The target is a 14-3-3 domain-containing protein from Lithocarpus litseifolius.

Target sequence: MAVAASAREENVYMGKLAEQAQRYEEMVEFMEKVSAAVKSKELTIEERNLLSVAYKNVIGARRALWRIISSIE

Starting minibinder sequence: PKMTRRQREMIAPVIVRARYLLSLRSIPEEDRAELEDIYENFLDAIELIEEDPNASPETFDIIRDYWADQLDEFVERVRRR

Folding the sequences together gives this model.
């Protein structure tokens, strides 16, 4: 019994791994590849949430950095 | 990529709703701070997508829907208290 994952399924898997590793910019890259493979209305709920969470976390990391820079002044 | 006119029109109501909620004097300061984070993260997400040449144009629609849901969830949490 052979199981082959599509490029889309592999990108979802890699996005989840990036999330677990807290590598959120990579997570965005993988989930944008998922989004590019289909129209947005064809994304699953899980895929849409992963893409959104990826952007949320990239932004969160940037805001944390800005707070640190502001406190050093 | 840049937002289309349609996407700007679909995103504007989310911005308007967030700013309306932020104007309410009855919201506890703790909840207001959470709302400010939701709103600013939304604006930053739009900017990040605009800066990313690899982002799909449809990502704007996904982000709009996600943050509209975040605002809905915020309102429900505040109401329950």
């Amino acid at each position: 019994m052979a199981v082959a994952a599509s490029a889309r399924e592999e990108n979802v898997y890699m996005g989840k791994l990036a999330e677990q590793a807290q590598r959120y910019e990579e997570m965005v890259e993988f989930m944008e590849k998922v989004s590019a493979a289909v129209k947005s209305k064809e994304l699953t709920i899980e895929e849409r949430n992963l893409l959104s969470v990826a952007y949320k976390n990239v932004i969160g990391a940037r805001r944390a950095l800005w707070r640190i820079i502001s406190s050093i002044e | 990529p840049k937002m289309t006119r349609r996407q700007r029109e679909m995103i504007a109501p989310v911005i308007v709703r967030a700013r309306y909620l932020l104007s309410l004097r009855s919201i506890p300061e703790e909840d207001r701070a959470e709302l400010e984070d939701i709103y600013e993260n939304f604006l930053d997400a739009i900017e990040l997508i605009e800066e990313d040449p690899n982002a799909s144009p449809e990502t704007f629609d996904i982000i709009r829907d996600y943050w509209a849901d975040q605002l809905d969830e915020f309102v429900e949490r505040v109401r329950r208290r």

Every structure and binding outcome here is computed, and none has been measured.

## Step 1: Position 63

Q: If we mutate the binder's isoleucine 63 to tryptophan, do we lose affinity?

A: Yes, predicted affinity falls sharply. Ile63, on binder helix 3, rests against target Tyr55, and the variant cannot be placed reliably on the target. The bulky indole may not fit where isoleucine does. The starting design remains the incumbent, our best so far.

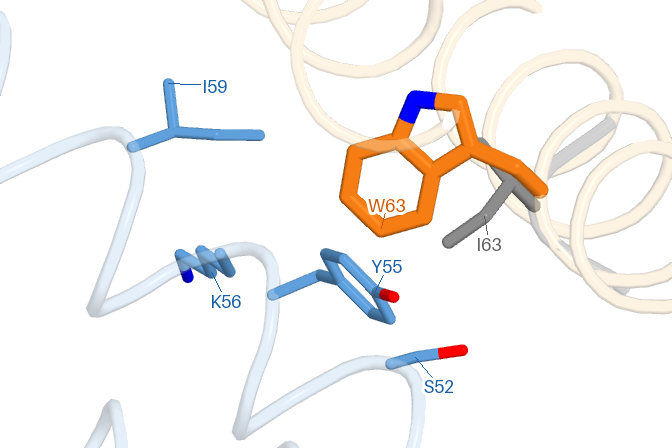
Isoleucine 63 to tryptophan near target Tyr55 and Lys56, with the old side chain gray, the new one orange and target residues blue. Each close-up shows one of several predicted models, with close polar atoms joined by dashes; the description keeps to bonds found in a majority of the models.

## Step 2: Positions 41, 48 and 59

Q: Does changing the binder's asparagine 41 to histidine, leucine 48 to asparagine and threonine 59 to serine impair binding?

A: Yes, predicted binding is badly impaired, so we discard all three. On binder helix 2, Asn41 touches target Ile59, and Leu48 covers target Tyr55 and Val58. On helix 3, Thr59 meets target Tyr55 and hydrogen-bonds to target Glu32. No convincing complex emerges afterward, perhaps because nonpolar surface is lost, but we cannot single out one mutation.

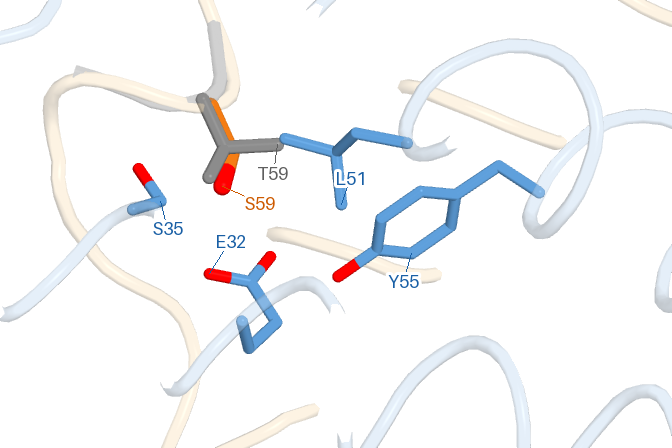
Threonine 59 to serine, overlaid on the earlier pose, near target Glu32 and Tyr55.

## Step 3: Position 62

Q: Can you tell whether mutating the binder's isoleucine 62 to leucine damages the interface?

A: Yes, modelled binding suffers, and the incumbent stays. Ile62, on helix 3, nestles among target Ser40, Leu43, Arg48 and Leu51, while the variant's placement is uncertain. Leucine is equally large but branches differently, so shape probably matters here.

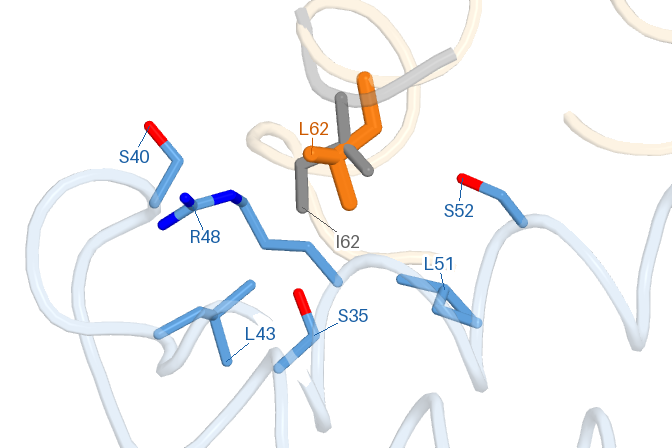
Isoleucine 62 to leucine among target Ser40, Leu43, Arg48 and Leu51.

## Step 4: Positions 58, 63 and 66

Q: Consider glutamate 58 to lysine, isoleucine 63 to glutamine and tyrosine 66 to phenylalanine, all on binder helix 3: better binder, worse or equivalent?

A: Far worse, by prediction, and none is kept. The original residues touch target Ser40, Tyr55 and Ser52, respectively, and the variant has no dependable bound structure. Polar glutamine may be a poor partner for the target's Tyr55 ring, although either other mutation could be responsible.

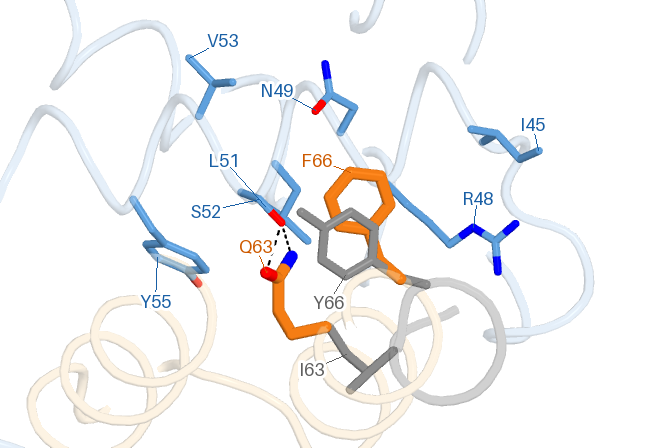
Tyrosine 66 to phenylalanine and isoleucine 63 to glutamine near target Ser52 and Tyr55.

## Step 5: Position 56

Q: Would a binder carrying serine 56 to valine outcompete the incumbent?

A: Plausibly not; they are predicted to be about evenly matched, so the incumbent stays. This loop position trades a backbone hydrogen bond to target Glu32 for nonpolar contact with target Ala36. Among other shifts, binder Thr59 lets go of target Glu32, while binder Tyr66 reaches target Val53. The gains and losses may cancel.

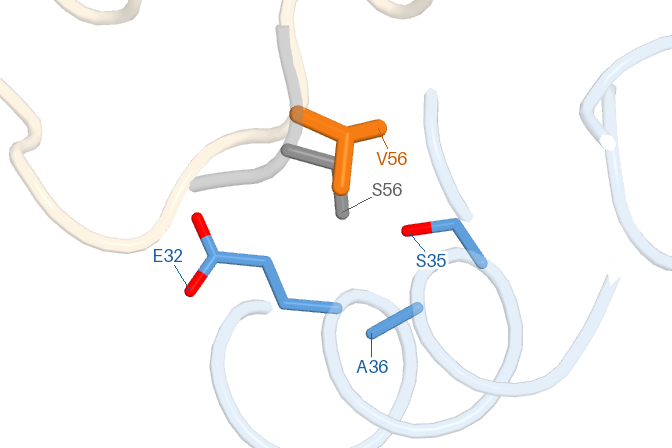
Serine 56 to valine beside target Glu32, Ser35 and Ala36.

## Step 6: Position 59

Q: If we change the binder's threonine 59 to arginine, does affinity drop?

A: Yes, computed affinity drops steeply, and we reject the mutation. Thr59 lies against target Glu32 and Tyr55, hydrogen-bonding to the former. Arginine might seem a natural partner for glutamate, yet no credible bound arrangement results. It is probably too long for this space.

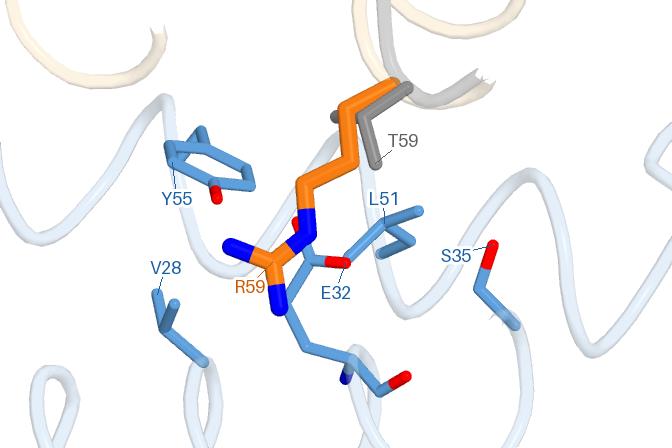
Threonine 59 to arginine, overlaid on the earlier pose, near target Glu32 and Tyr55.

## Step 7: Position 48

Q: Does mutating the binder's leucine 48 to valine impair binding?

A: Yes, predicted binding weakens, so leucine stays. Leu48 reaches from helix 2 to target Tyr55 and Val58, and with valine the docking becomes uncertain. Valine is also hydrophobic, but may be too short to cover this patch.

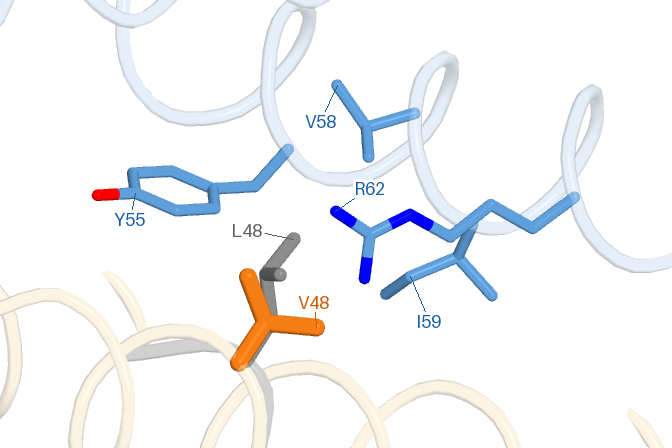
Leucine 48 to valine facing target Tyr55, Val58 and Ile59.

## Step 8: Positions 40, 44 and 55

Q: Would you say that changing the binder's glutamate 40 to aspartate, aspartate 44 to isoleucine and alanine 55 to tyrosine damages the interface?

A: Yes, binding is expected to suffer greatly, and the incumbent stands. On binder helix 2, Glu40 forms a salt bridge with target Arg63, and Asp44 touches target Ile59. Binder Ala55, in the loop, only grazes target Glu32 and Tyr55. Shortening one acid, removing another or crowding the loop could each hurt, and the variant gives no reliable structure to inspect.

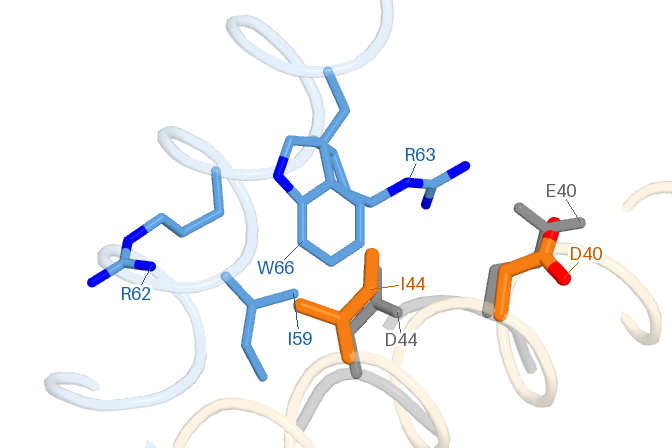
Aspartate 44 to isoleucine and glutamate 40 to aspartate near target Ile59 and Arg63.

## Step 9: Position 65

Q: Evaluate aspartate 65 to serine on binder helix 3: better, worse or equivalent?

A: About equivalent in the prediction, so we retain aspartate. Its salt bridge to target Arg48 dwindles to a glancing contact with serine. That bridge may contribute little, or new contacts may compensate, including those from binder Thr59 to target Ser35 and Leu51.

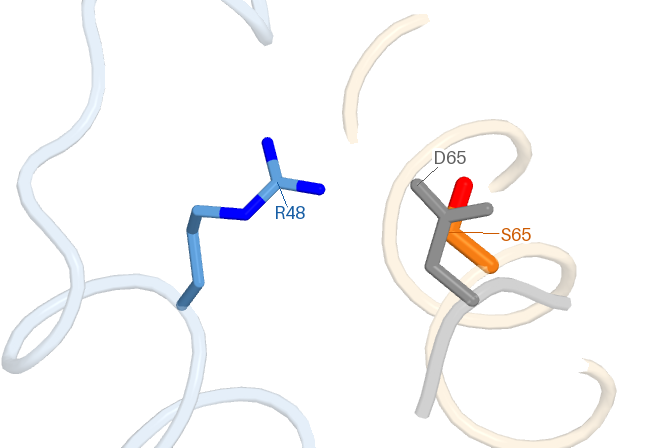
Aspartate 65 to serine beside target Arg48.

## Step 10: Position 41

Q: Would a binder with asparagine 41 to aspartate outcompete the incumbent?

A: Yes, plausibly, and by a wide predicted margin, making it the new incumbent. Where Asn41 leans on target Ile59, Asp41 forms a salt bridge with target Arg63. Binder Asp37 gives up its own bridge to that arginine, and binder Thr59 gains contact with target Leu51. Since size hardly changes, the benefit probably comes from a better-placed negative charge on helix 2.

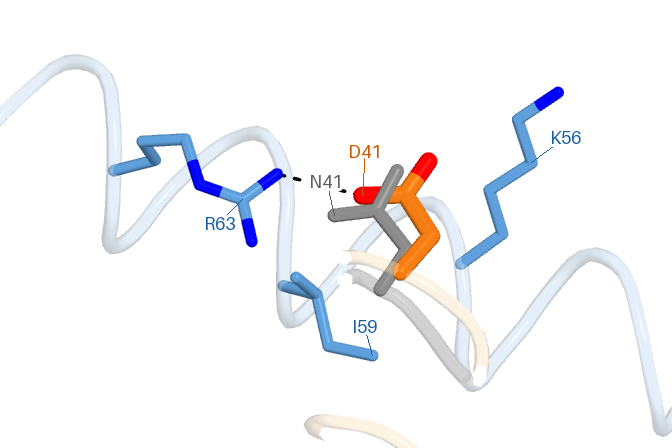
Asparagine 41 to aspartate near target Lys56, Ile59 and Arg63.

## Step 11: Position 62

Q: If we mutate the binder's isoleucine 62 to glutamine, do we lose affinity?

A: Yes, much of the predicted affinity is lost, and isoleucine stays. Its neighbours include target Leu43 and Leu51, and the glutamine variant finds no well-defined position on the target. Burying an amide beside those leucines would likely strip away water without supplying enough hydrogen bonds in return.

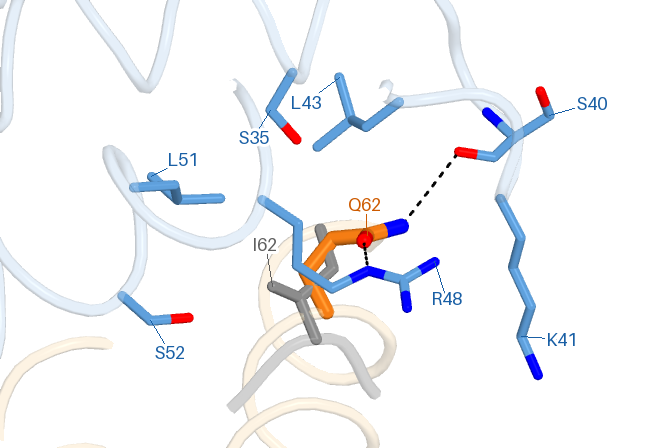
Isoleucine 62 to glutamine among target Leu43, Arg48 and Leu51.

## Step 12: Position 58

Q: Does changing the binder's glutamate 58 to glutamine impair binding?

A: No, it improves predicted binding and joins the incumbent. Glu58, on helix 3, touches target Ser40 and hydrogen-bonds to its backbone. Gln58 preserves this, adds hydrogen bonds to the target's Ser35 and Val38 backbones and Ser35 side chain, and lies against target Lys39. Unlike a carboxylate, an amide can donate hydrogen bonds to backbone carbonyls, which probably explains the gain.

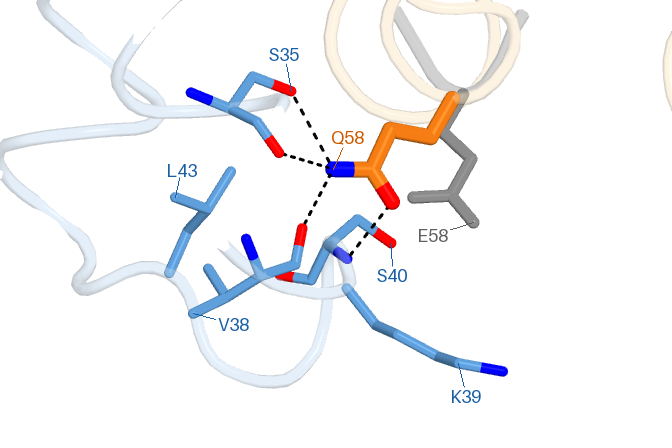
Glutamate 58 to glutamine beside target Ser35, Val38, Lys39 and Ser40.

## Step 13: Positions 54, 56 and 59

Q: Can you tell whether mutating the binder's asparagine 54 to tyrosine, serine 56 to valine and threonine 59 to asparagine damages the interface?

A: It likely benefits modelled binding, and all three carry forward. In the binder's loop, position 54 still only brushes target Glu32, while Val56 trades a backbone hydrogen bond to that glutamate for contact with target Ala36. Binder Asn59 leaves target Glu32 and hydrogen-bonds to target Ser35 and Tyr55, staying against target Leu51.

Valine alone is roughly neutral in step 5, which hints at a role for Asn59. The background differs, however, so the credit belongs to the combination.

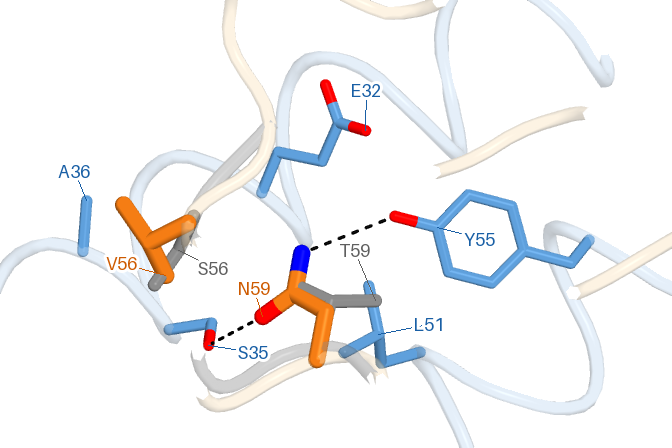
Threonine 59 to asparagine and serine 56 to valine near target Ser35, Ala36 and Tyr55.

## Step 14: Position 52

Q: Consider aspartate 52 to lysine in the binder's loop: better binder, worse or equivalent?

A: A much worse binder, as computed, so aspartate stays. Asp52 sits near the like-charged target Glu32. Lys52 touches that glutamate and forms a salt bridge with target Glu25, but approaches the positive target Arg62, which gains a bridge to binder Glu51.

Meanwhile, binder Gln58 loses its hold on the target's Ser35 side chain and Lys39, and binder Asn59 parts from target Leu51. These losses and the new repulsion may outweigh the added bridges.

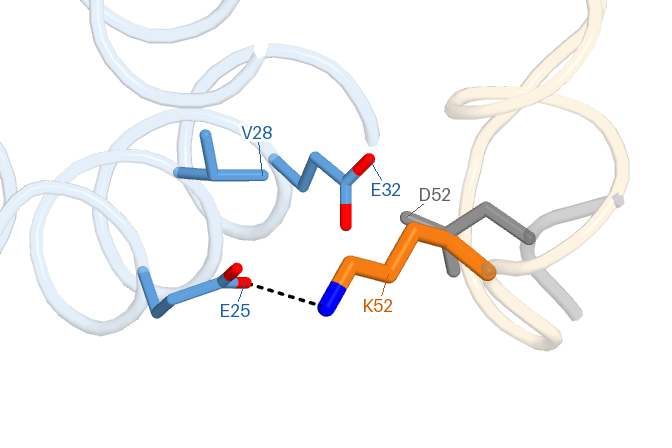
Aspartate 52 to lysine near target Glu25, Val28 and Glu32.

## Step 15: Position 58

Q: Would a binder carrying glutamine 58 to isoleucine outcompete the incumbent?

A: No, it is predicted to lose heavily, and we set it aside. Gln58 hydrogen-bonds to target Ser35, Val38 and Ser40, whereas the variant yields no trustworthy complex. An isoleucine side chain cannot make those bonds, which is the likely reason.

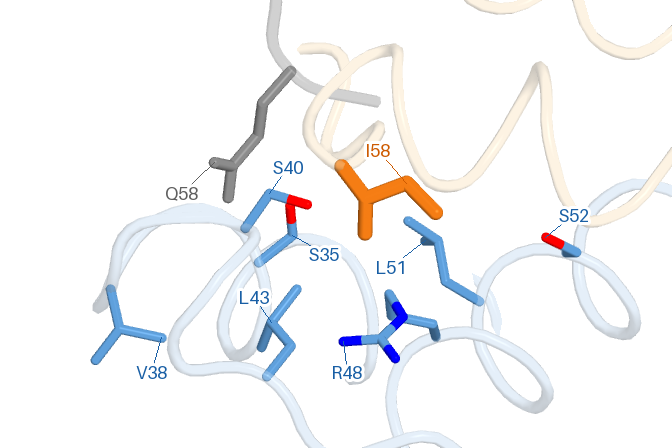
Glutamine 58 to isoleucine, overlaid on the earlier pose, near target Ser35, Val38 and Ser40.

## Step 16: Positions 41, 48 and 59

Q: If we change the binder's aspartate 41 to asparagine, leucine 48 to tyrosine and asparagine 59 to aspartate, do we lose affinity?

A: Yes, predicted affinity falls, and the incumbent stands. Binder Asn41 replaces the salt bridge to target Arg63 with a hydrogen bond, although binder Asp37 and Glu40 now pair with that arginine. Binder Tyr48 retains leucine's partners and adds target Arg62. Binder Asp59 still bonds to target Ser35 and Tyr55, but brings negative charge near target Glu32, and binder Gln58 loses part of its backbone network. Undoing step 10 may contribute, but the effects cannot be separated.

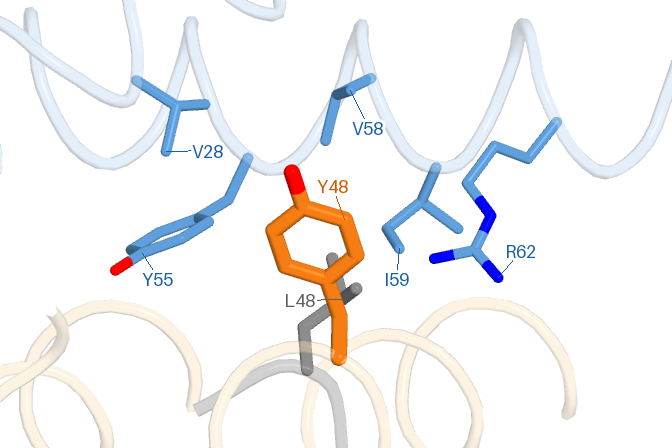
Leucine 48 to tyrosine facing target Tyr55, Val58, Ile59 and Arg62.

## Step 17: Position 58

Q: Does mutating the binder's glutamine 58 to threonine impair binding?

A: Yes, modelled binding is impaired, so we keep glutamine. Thr58 touches target Ser40 but makes none of glutamine's hydrogen bonds, and binder Leu48 slips off target Ile59. Threonine is polar, but apparently lacks the reach.

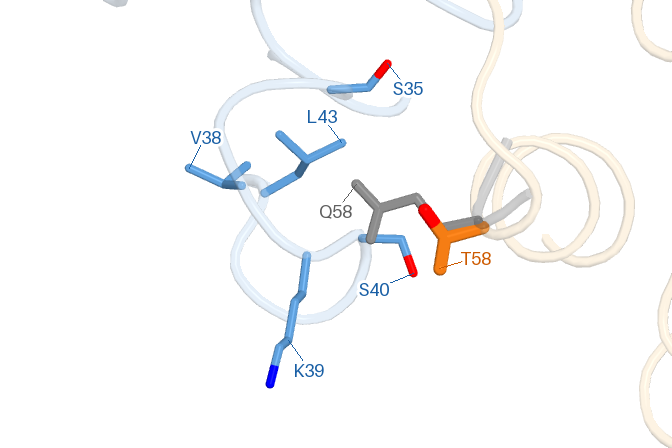
Glutamine 58 to threonine beside target Ser35, Val38 and Ser40.

## Step 18: Position 54

Q: Would you say that changing the binder's tyrosine 54 to histidine damages the interface?

A: No, predicted binding roughly holds, and the incumbent stays. Either ring merely skims target Glu32, suggesting that this loop side chain contributes little.

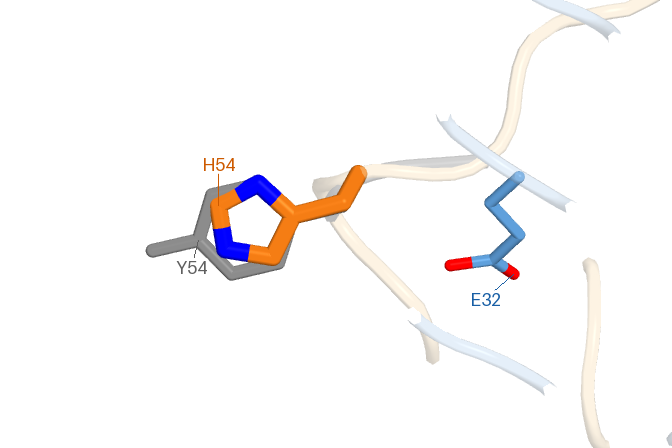
Tyrosine 54 to histidine near target Glu32.

## What the predictions favor

The best design comes from step 13 and is predicted to bind far better than the start. It carries asparagine 41 to aspartate, asparagine 54 to tyrosine, serine 56 to valine, glutamate 58 to glutamine and threonine 59 to asparagine.

Final sequence: PKMTRRQREMIAPVIVRARYLLSLRSIPEEDRAELEDIYEDFLDAIELIEEDPYAVPQNFDIIRDYWADQLDEFVERVRRR

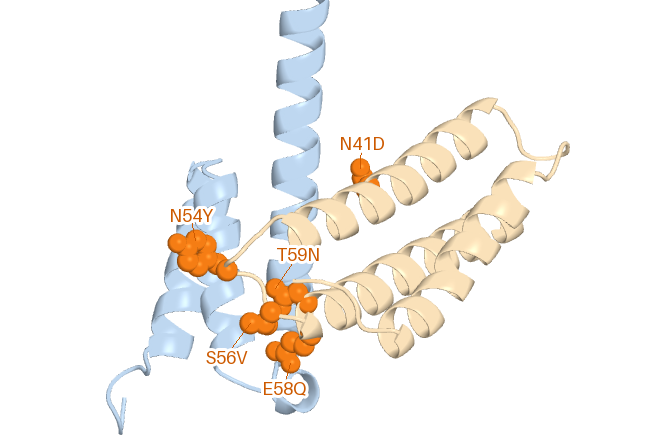
The final complex, with the target pale blue, the binder pale orange and side chains that differ from the start as orange spheres.

The predictions favor a closely fitted hydrophobic centre. Binder Leu48 and Ile63 meet target Tyr55, and binder Ile62 sits against target Leu43, Arg48 and Leu51. Binder Ile49, Tyr66 and Trp67 extend the interface, though none is tested alone.

Around that centre, they favor precisely placed polar groups: aspartate at binder position 41 for target Arg63, and glutamine at 58 for the target backbone from Ser35 to Ser40. Asparagine at binder position 59 and valine at 56 are favored as part of a combination, while 54 and 65 tolerate the replacements tried.

They disfavor a shorter side chain at binder position 48, tryptophan's bulk at 63, altered branching or polarity at 62, loss of the long amide at 58, and long positive side chains at 52 or 59, even with a target glutamate nearby.